# Residue swaps in a nanobody against a flavodoxin-like protein

The target is a flavodoxin-like domain-containing protein from Bacillales: MKTAIVYHSAGGNTKALAEAIFSFLPEAKLFGIKDFDLSTISQYEGLLVGTYTWGDGDLPAKIVPLYEEIEVAQVPHLVTGVFGTGETNYNHFCGAVNRFRDMLFANTQLAVTLKIEQVYQDSDLYRIKKFTEIYKTKLTAQQNKFENKAIL

The starting nanobody, numbered sequentially along its chain, is: DVQLVESGGGLVNPGGSLRLSCAASGRTFSDYTIGWFRQAPGKEREFVVAILGGVITYDAVSLEGRFTISRDNAKNTVYLQINSLRPEDTAVYYCASADYFDIDGFRAQRNMDYWGQGTLVTVSS

This is the structural model for those sequences.
């Protein structure tokens, strides 16, 4: 099963989270947003998107092209998840995750979201592992549905 | 649109057991987060337990194994088994659903998209 993990990080917190997810999903391909070729989205069976949140919960500018590409790529079969970091001191904790979540739910097979305050801690490893388990369960289920529908 | 209907509430003695049901219509449960919240008189609504994408998750702090969630996909129904009932379990119990899975967001009522009308559980004192 072909999975891409694509993240945008400024202070390193979201990158650290992406790397922790990758450690539980080593078969995936890990990309920073600037290194990910948007034209290849349809080649993947699953996509995990990582973003941080600033200010009032807006998407960072550098992740917006990925958001917009998924909206138009016609990938209803793509199994997705979104993860991210933010500060609980702001009005819209992890608002960028929520915006990506809503778009992914409308356009893909959204499996799971994960929101971490600042940098993940050792106590978060259980949550990170569960995130990958839920994603993999959905990915397997989606693949079985596709194979069954292809049988005449 | 998703509609959620709870049932199975009632008056029970302390130490008793009760099974609540949440029947969904409009969409299949297997694609959504389904969970239970409760609201005691004069208190805020609080999280009890949920199923996320076939994975059961709950706040162990509140319940010490007295509350068990299960799902029957064929009936599109989720159950809450409540054992060893105590007077402090008296509350209106709500079924809730979200169109997506948030590992920690299921604990916050603001993240649920659909709610049932609630079913009252009264534990006699």

All structures and outcomes here are computed predictions, untested by experiment.

## Phe101Leu + Asn111Val

Consider Phe101Leu + Asn111Val, both in the binder's CDR3 loop. The pair hurts predicted binding. Neither the starting design nor this variant can be placed reliably on the target, so contacts offer no explanation. The starting sequence remains the working design.

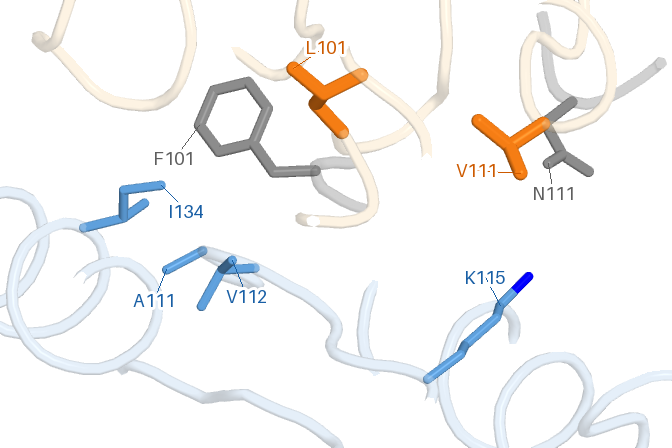
Phe101Leu + Asn111Val near target Ala111, Val112, Lys115 and Ile134, with old side chains gray, new ones orange and target residues blue. Here and below, any dashes link polar atoms that lie close in one sampled model; some don't hold up in repeat predictions, and the text doesn't count them.

## Ile56Ser + Asp99Gln + Asp102Asn

The Ile56Ser + Asp99Gln + Asp102Asn variant underperforms the working design in predicted binding. It removes a hydrophobic side chain from CDR2 and two negative charges from CDR3. Its position on the target is again uncertain, which leaves the cause open.

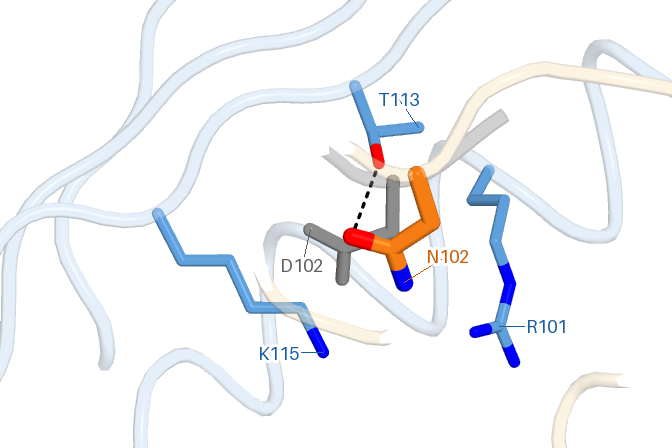
Asp102Asn beside target Arg101, Thr113 and Lys115.

## Thr57Ile + Ile103Phe

Against the working design, Thr57Ile + Ile103Phe wins on predicted affinity by a wide margin. A well-defined complex now appears. In CDR2, Ile57 rests against the target's helical Ile134. In CDR3, Phe103 lies against Leu114 on a target strand and Arg127 and Lys130 on the helix.

Both swaps add nonpolar surface, which plausibly suits this patch, since even arginine and lysine have hydrocarbon stems that a ring can lean on. This variant cannot divide the credit, and both swaps are carried forward.

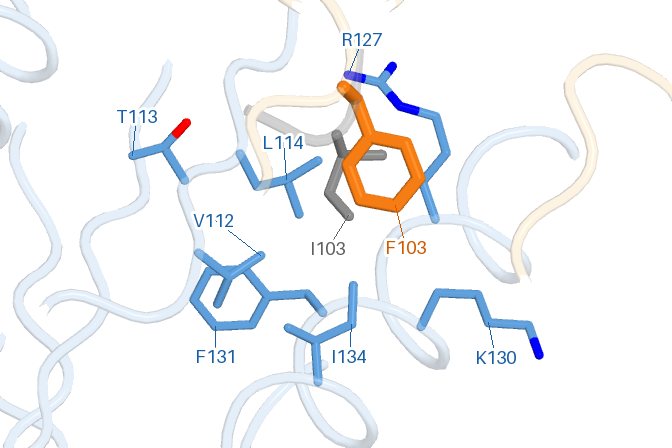
Ile103Phe among target Leu114, Arg127, Lys130 and their neighbors.

## Leu52Tyr

Next comes Leu52Tyr in CDR2, which greatly helps predicted binding. Leucine meets only target Ile134, whereas tyrosine extends along the helix to Thr137 and Lys138 as well. Elsewhere, binder Ile57 gains contact with target Lys130, and binder Asp104 loses a salt bridge to target Arg127. Broader coverage of the helix probably accounts for the gain. Tyr52 joins the working design.

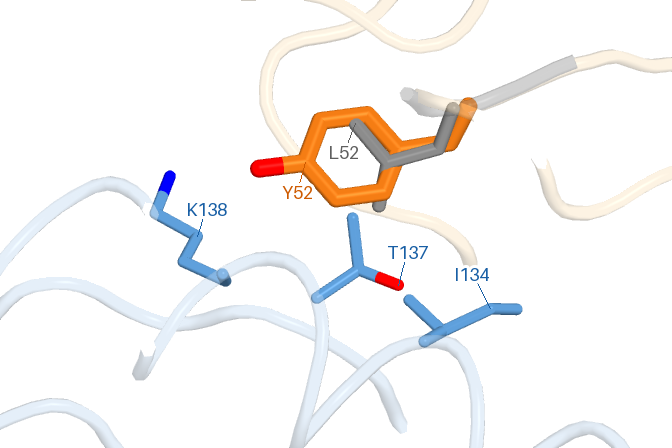
Leu52Tyr beside target Ile134, Thr137 and Lys138.

## Asp31Pro

The Asp31Pro variant roughly parallels the working design in predicted binding. In CDR1, aspartate forms a salt bridge with target Lys145, while proline makes no lasting contact. The bridge seems to be worth little, as is common when water can solvate both charges. The working design keeps Asp31.

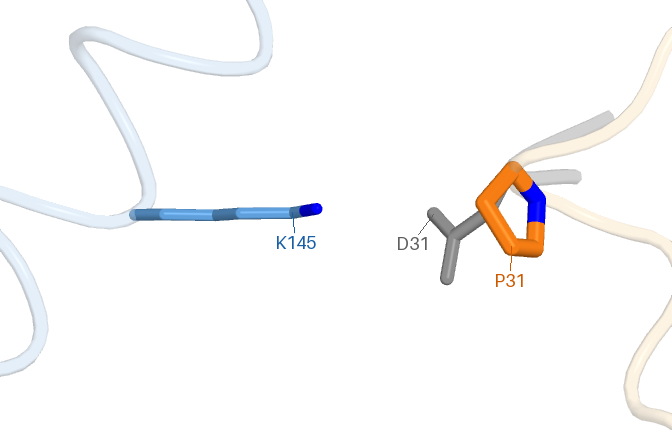
Asp31Pro with target Lys145.

## Tyr52Leu + Ile57Leu + Phe101Tyr

Against the working design, Tyr52Leu + Ile57Leu + Phe101Tyr loses heavily on predicted affinity. Beforehand, binder Tyr52 and Ile57 cover the helix, while Phe101 touches target Val112 and Ile134 and pairs its backbone with those of Ala111 and Thr113. Afterward, no dependable complex emerges. Reversing the favorable swap at position 52 probably contributes, but the shares of the other two are unknown.

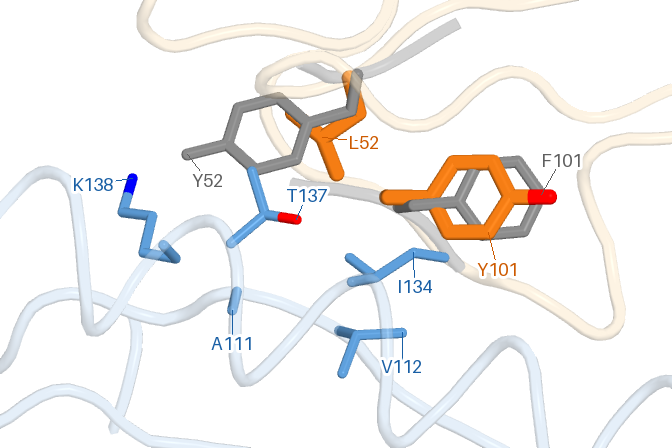
Phe101Tyr and Tyr52Leu with target Ala111, Val112, Ile134, Thr137 and Lys138.

## Asp104Tyr

Take Asp104Tyr in CDR3. It sharply hurts predicted binding. Aspartate lies against target Lys115. Tyrosine keeps that contact and adds target Phe93, while binder Phe103 gains backbone hydrogen bonds to target Thr113 and Lys115. These additions do not explain the decline. One possible cause is the removal of a negative charge from a region rich in lysine and arginine.

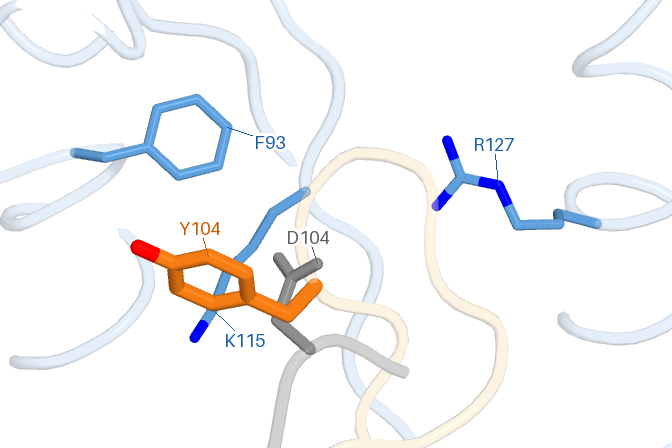
Asp104Tyr near target Phe93, Lys115 and Arg127.

## Tyr58Leu + Phe103Asp

The Tyr58Leu + Phe103Asp variant falls far short of the working design in predicted binding. Binder Tyr58 makes a backbone hydrogen bond to target Tyr126, which leucine only grazes. Asp103 gains a salt bridge to target Arg127 and backbone bonds to the strand, but gives up the ring's contacts with Lys130 and Phe131. Binder Val55 and Ile57 also lose helix contacts.

Placing a carboxylate in a largely nonpolar site may cost more than the salt bridge repays, although either swap could contribute.

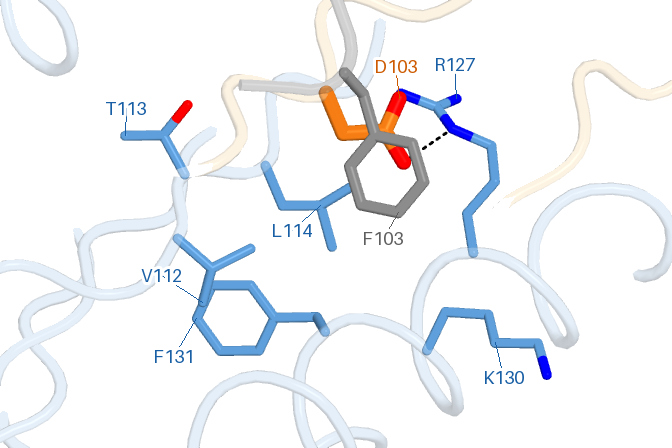
Phe103Asp among target Thr113, Leu114, Arg127, Lys130 and Phe131.

## Tyr52Phe + Arg107Asn

Against the working design, Tyr52Phe + Arg107Asn loses badly on modelled affinity. Phe52 meets the same helix residues as tyrosine, and binder position 107 has no persistent target contact in either form. Binder Phe103 gains some contacts, while Phe101 loses target Val112. These shifts hardly explain so large a drop. The tyrosine hydroxyl may matter, or Arg107 may support the shape of CDR3.

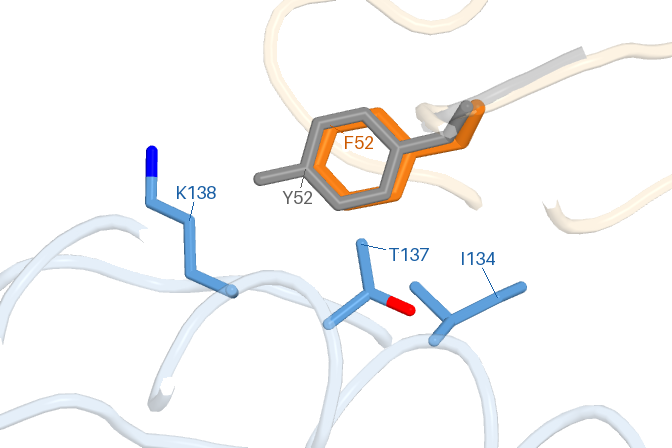
Tyr52Phe beside target Ile134, Thr137 and Lys138.

## Tyr52Asn

Now consider Tyr52Asn alone. It hurts predicted binding. Where tyrosine lies across target Ile134, Thr137 and Lys138, the short, polar asparagine merely brushes the first two. Binder Ile57 also loses target Lys130. Together with the leucine comparison, this suggests that the helix favors a broad ring here.

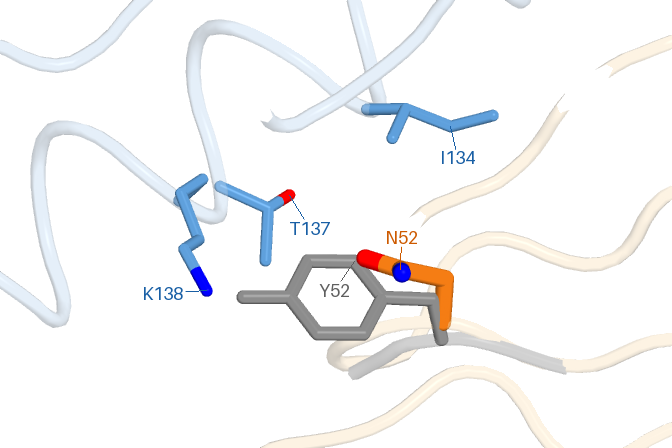
Tyr52Asn beside target Ile134, Thr137 and Lys138.

## Tyr52Phe + Asp99Arg + Tyr100Gly

The Tyr52Phe + Asp99Arg + Tyr100Gly variant greatly underperforms the working design in predicted binding. Originally, binder Asp99 touches target Phe105. Binder Tyr100 hydrogen-bonds to target Arg101 and also meets Phe105, Leu110, Ala111 and Thr113. The variant has no trustworthy placement. Glycine strips away that extensive side chain and may loosen the loop, but its effect cannot be separated from those of the other swaps.

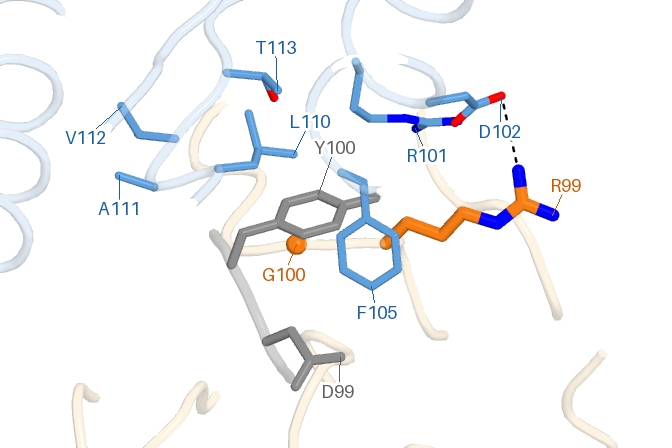
Tyr100Gly and Asp99Arg near target Arg101, Phe105, Leu110, Ala111 and Thr113.

## Phe103Ile

Against the working design, Phe103Ile loses by a wide margin on predicted affinity. This reversal isolates one of the earlier paired swaps and shows that phenylalanine matters in its own right.

Isoleucine still meets target Leu114, Arg127, Lys130 and Phe131, and even adds Val112, Ile134 and a backbone bond to Thr113. Binder Asp104 gains polar contacts too. However, binder Ile57, Tyr58 and Asp102 lose their links to target Ile134, Tyr126 and Arg101, respectively. The ring may seat the nanobody so that both loops engage together.

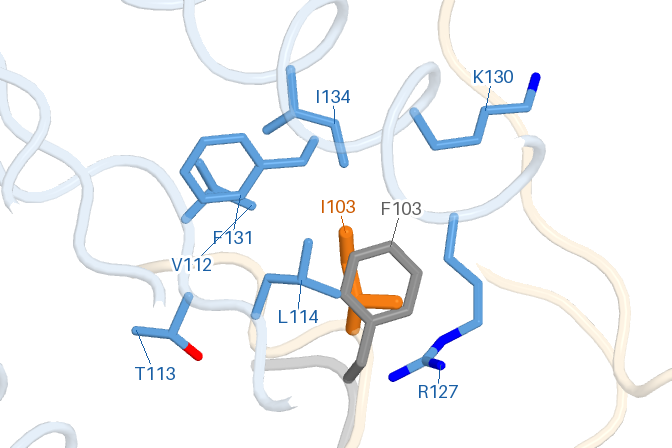
Phe103Ile among target Val112, Leu114, Arg127, Lys130, Phe131 and Ile134.

## Ile57Arg

Turn to Ile57Arg, which severely hurts predicted binding. Isoleucine nestles against target Lys130 and Ile134, and with arginine the complex is no longer well defined. A long, positive side chain probably fits poorly on a nonpolar patch beside a lysine.

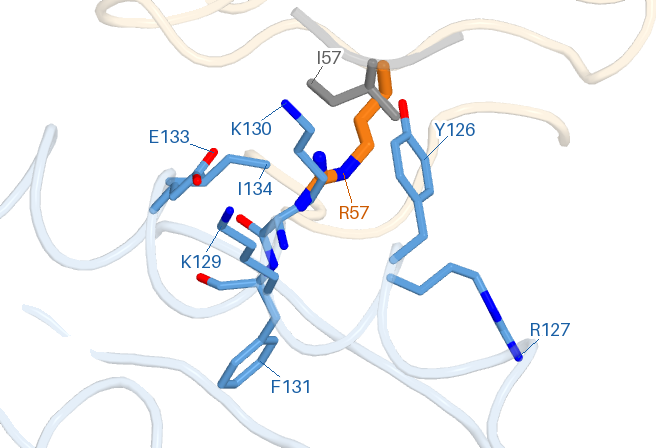
Ile57Arg, laid onto the working design's pose, near target Lys130, Glu133, Ile134 and their neighbors.

## Tyr100Asp

The Tyr100Asp variant trails far behind the working design in predicted binding. It removes the ring that spans target Arg101, Phe105 and Leu110, and no reliable arrangement remains. Although aspartate could in principle pair with the arginine, the hydrophobic neighbors likely make its charge costly to bury.

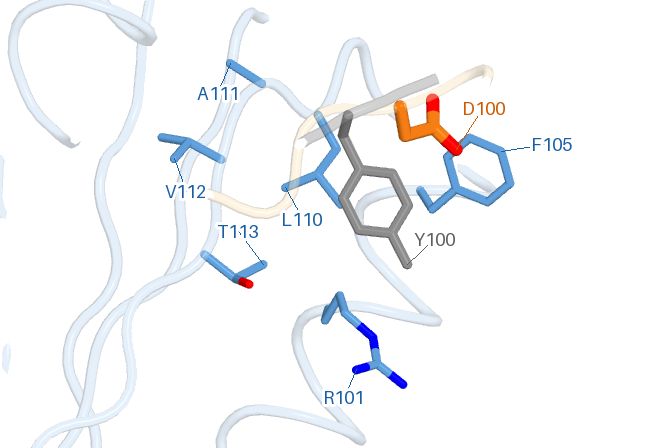
Tyr100Asp, superimposed on the working design's pose, near target Arg101, Phe105, Leu110 and Thr113.

## Asp99Arg + Tyr100Val + Gly105Pro

Against the working design, Asp99Arg + Tyr100Val + Gly105Pro wins on predicted affinity. Arg99 keeps the contact with target Phe105, though it brings a like charge near Lys138. Val100 gives up the hydrogen bond to target Arg101 but meets the nonpolar Phe105, Leu110 and Val112. Pro105 reaches target Phe93 and Lys115, where glycine has no regular partner. Some strand contacts are lost by binder Phe101 and others gained by Asp102 and Phe103.

Proline may stiffen the loop while valine preserves hydrophobic contact, but no single swap can claim the gain. All three enter the working design.

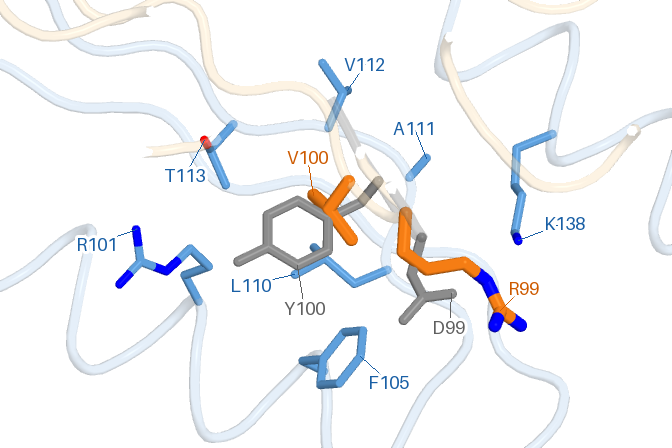
Tyr100Val and Asp99Arg with target Arg101, Phe105, Leu110, Val112 and Lys138.

## Tyr52Pro + Gly53Gln + Arg99Ile

Consider Tyr52Pro + Gly53Gln + Arg99Ile. The combination greatly hurts predicted binding. In the working design, Tyr52 covers target Ile134 and Thr137, Gly53 skims Thr137, and Arg99 meets Phe105. The variant cannot be positioned with confidence. Losing the ring, constraining the backbone and crowding the glycine site are all plausible causes, and the swap at 99 may also contribute.

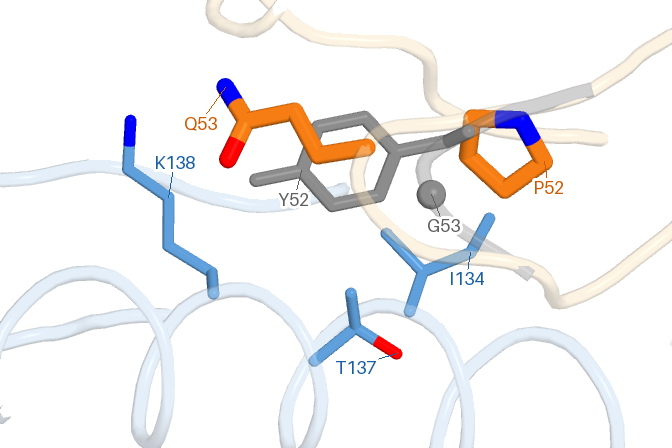
Tyr52Pro and Gly53Gln, laid onto the working design's pose, beside target Ile134, Thr137 and Lys138.

## Asp31Glu + Ile56Gln

The Asp31Glu + Ile56Gln variant about matches the working design in predicted binding. At binder position 31, the salt bridge to target Lys145 fades to a glancing contact. Gln56 retains the backbone hydrogen bond to target Lys130, as might be expected of a bond that needs no particular side chain, though binder Ile57 loses its contact there. Neither swap is kept.

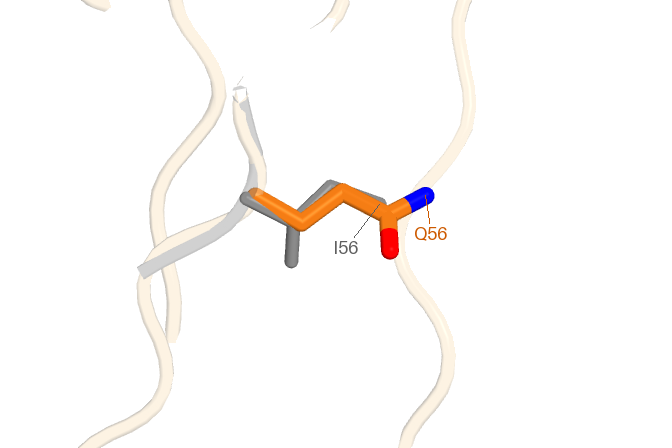
Ile56Gln, with no target residue close enough to be drawn.

## Phe103Tyr

Against the working design, Phe103Tyr loses heavily on predicted affinity. Tyrosine retains target Leu114, Arg127, Lys130 and the backbone bond to Thr113. It loses Val112, Phe131, Ile134 and the backbone bond to Lys115. A new hydrogen bond from binder Asn111 to target Arg101 does not make up the difference. The site appears to lack either room or a polar partner for the added hydroxyl, and Phe103 stays.

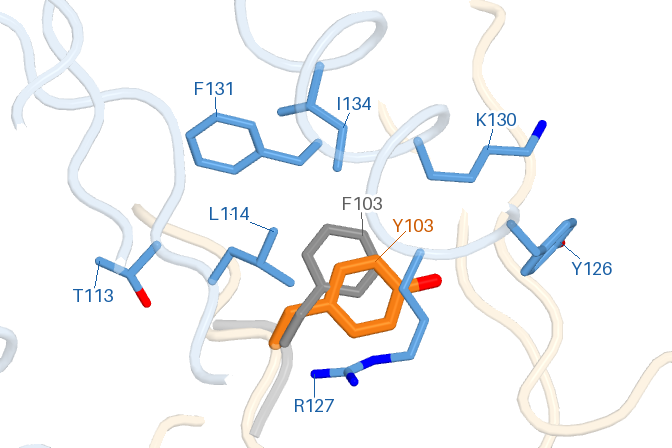
Phe103Tyr among target Leu114, Arg127, Lys130, Phe131 and Ile134.

## Leu52Tyr + Thr57Ile + Asp99Arg + Tyr100Val + Ile103Phe + Gly105Pro

The best design overall carries these six swaps. It has a confidently modelled interface and is predicted to bind far better than the starting nanobody.

Its sequence is: DVQLVESGGGLVNPGGSLRLSCAASGRTFSDYTIGWFRQAPGKEREFVVAIYGGVIIYDAVSLEGRFTISRDNAKNTVYLQINSLRPEDTAVYYCASARVFDFDPFRAQRNMDYWGQGTLVTVSS

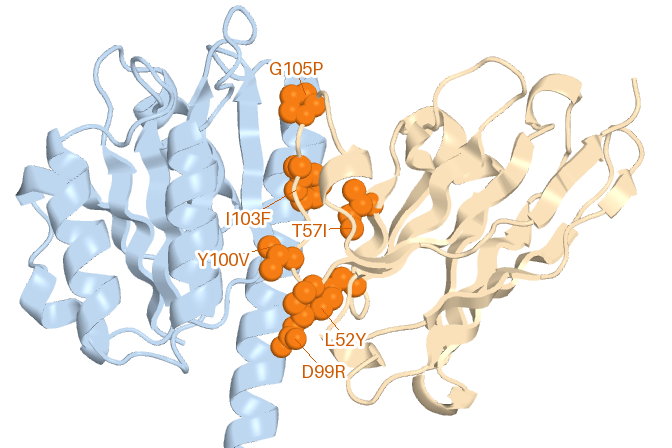
The whole complex, with the target pale blue, the binder pale orange and side chains that differ from the start as orange spheres.

The predictions favor a binder that covers the target's helix around Lys130 and Ile134 with CDR2 and runs CDR3 along the neighboring strand. There, the backbones of binder Phe101 and Phe103 pair with target Thr113, and that of Phe103 also with Lys115. The clearest side-chain preference is phenylalanine at binder position 103, between strand and helix. Tyrosine at 52 and isoleucine at 57 are the favored residues on the helix.

The predictions also favor nonpolar surface at binder position 100, where valine serves in the company of Arg99 and Pro105. Aspartate is preferred to tyrosine at 104. In the final model, both Asp104 and Asp102 form salt bridges with target Lys115, and Asp102 forms another with target Arg101. Binder Pro105 and Phe106 cover target Phe93, while binder positions 31 and 56 appear to allow some change.

The swaps to avoid are those that put charge on the nonpolar contacts at 57 or 100, remove the ring at 52, or replace the phenylalanine at 103, even with tyrosine. Added contacts alone are a poor guide, since several variants gain them and still lose predicted affinity.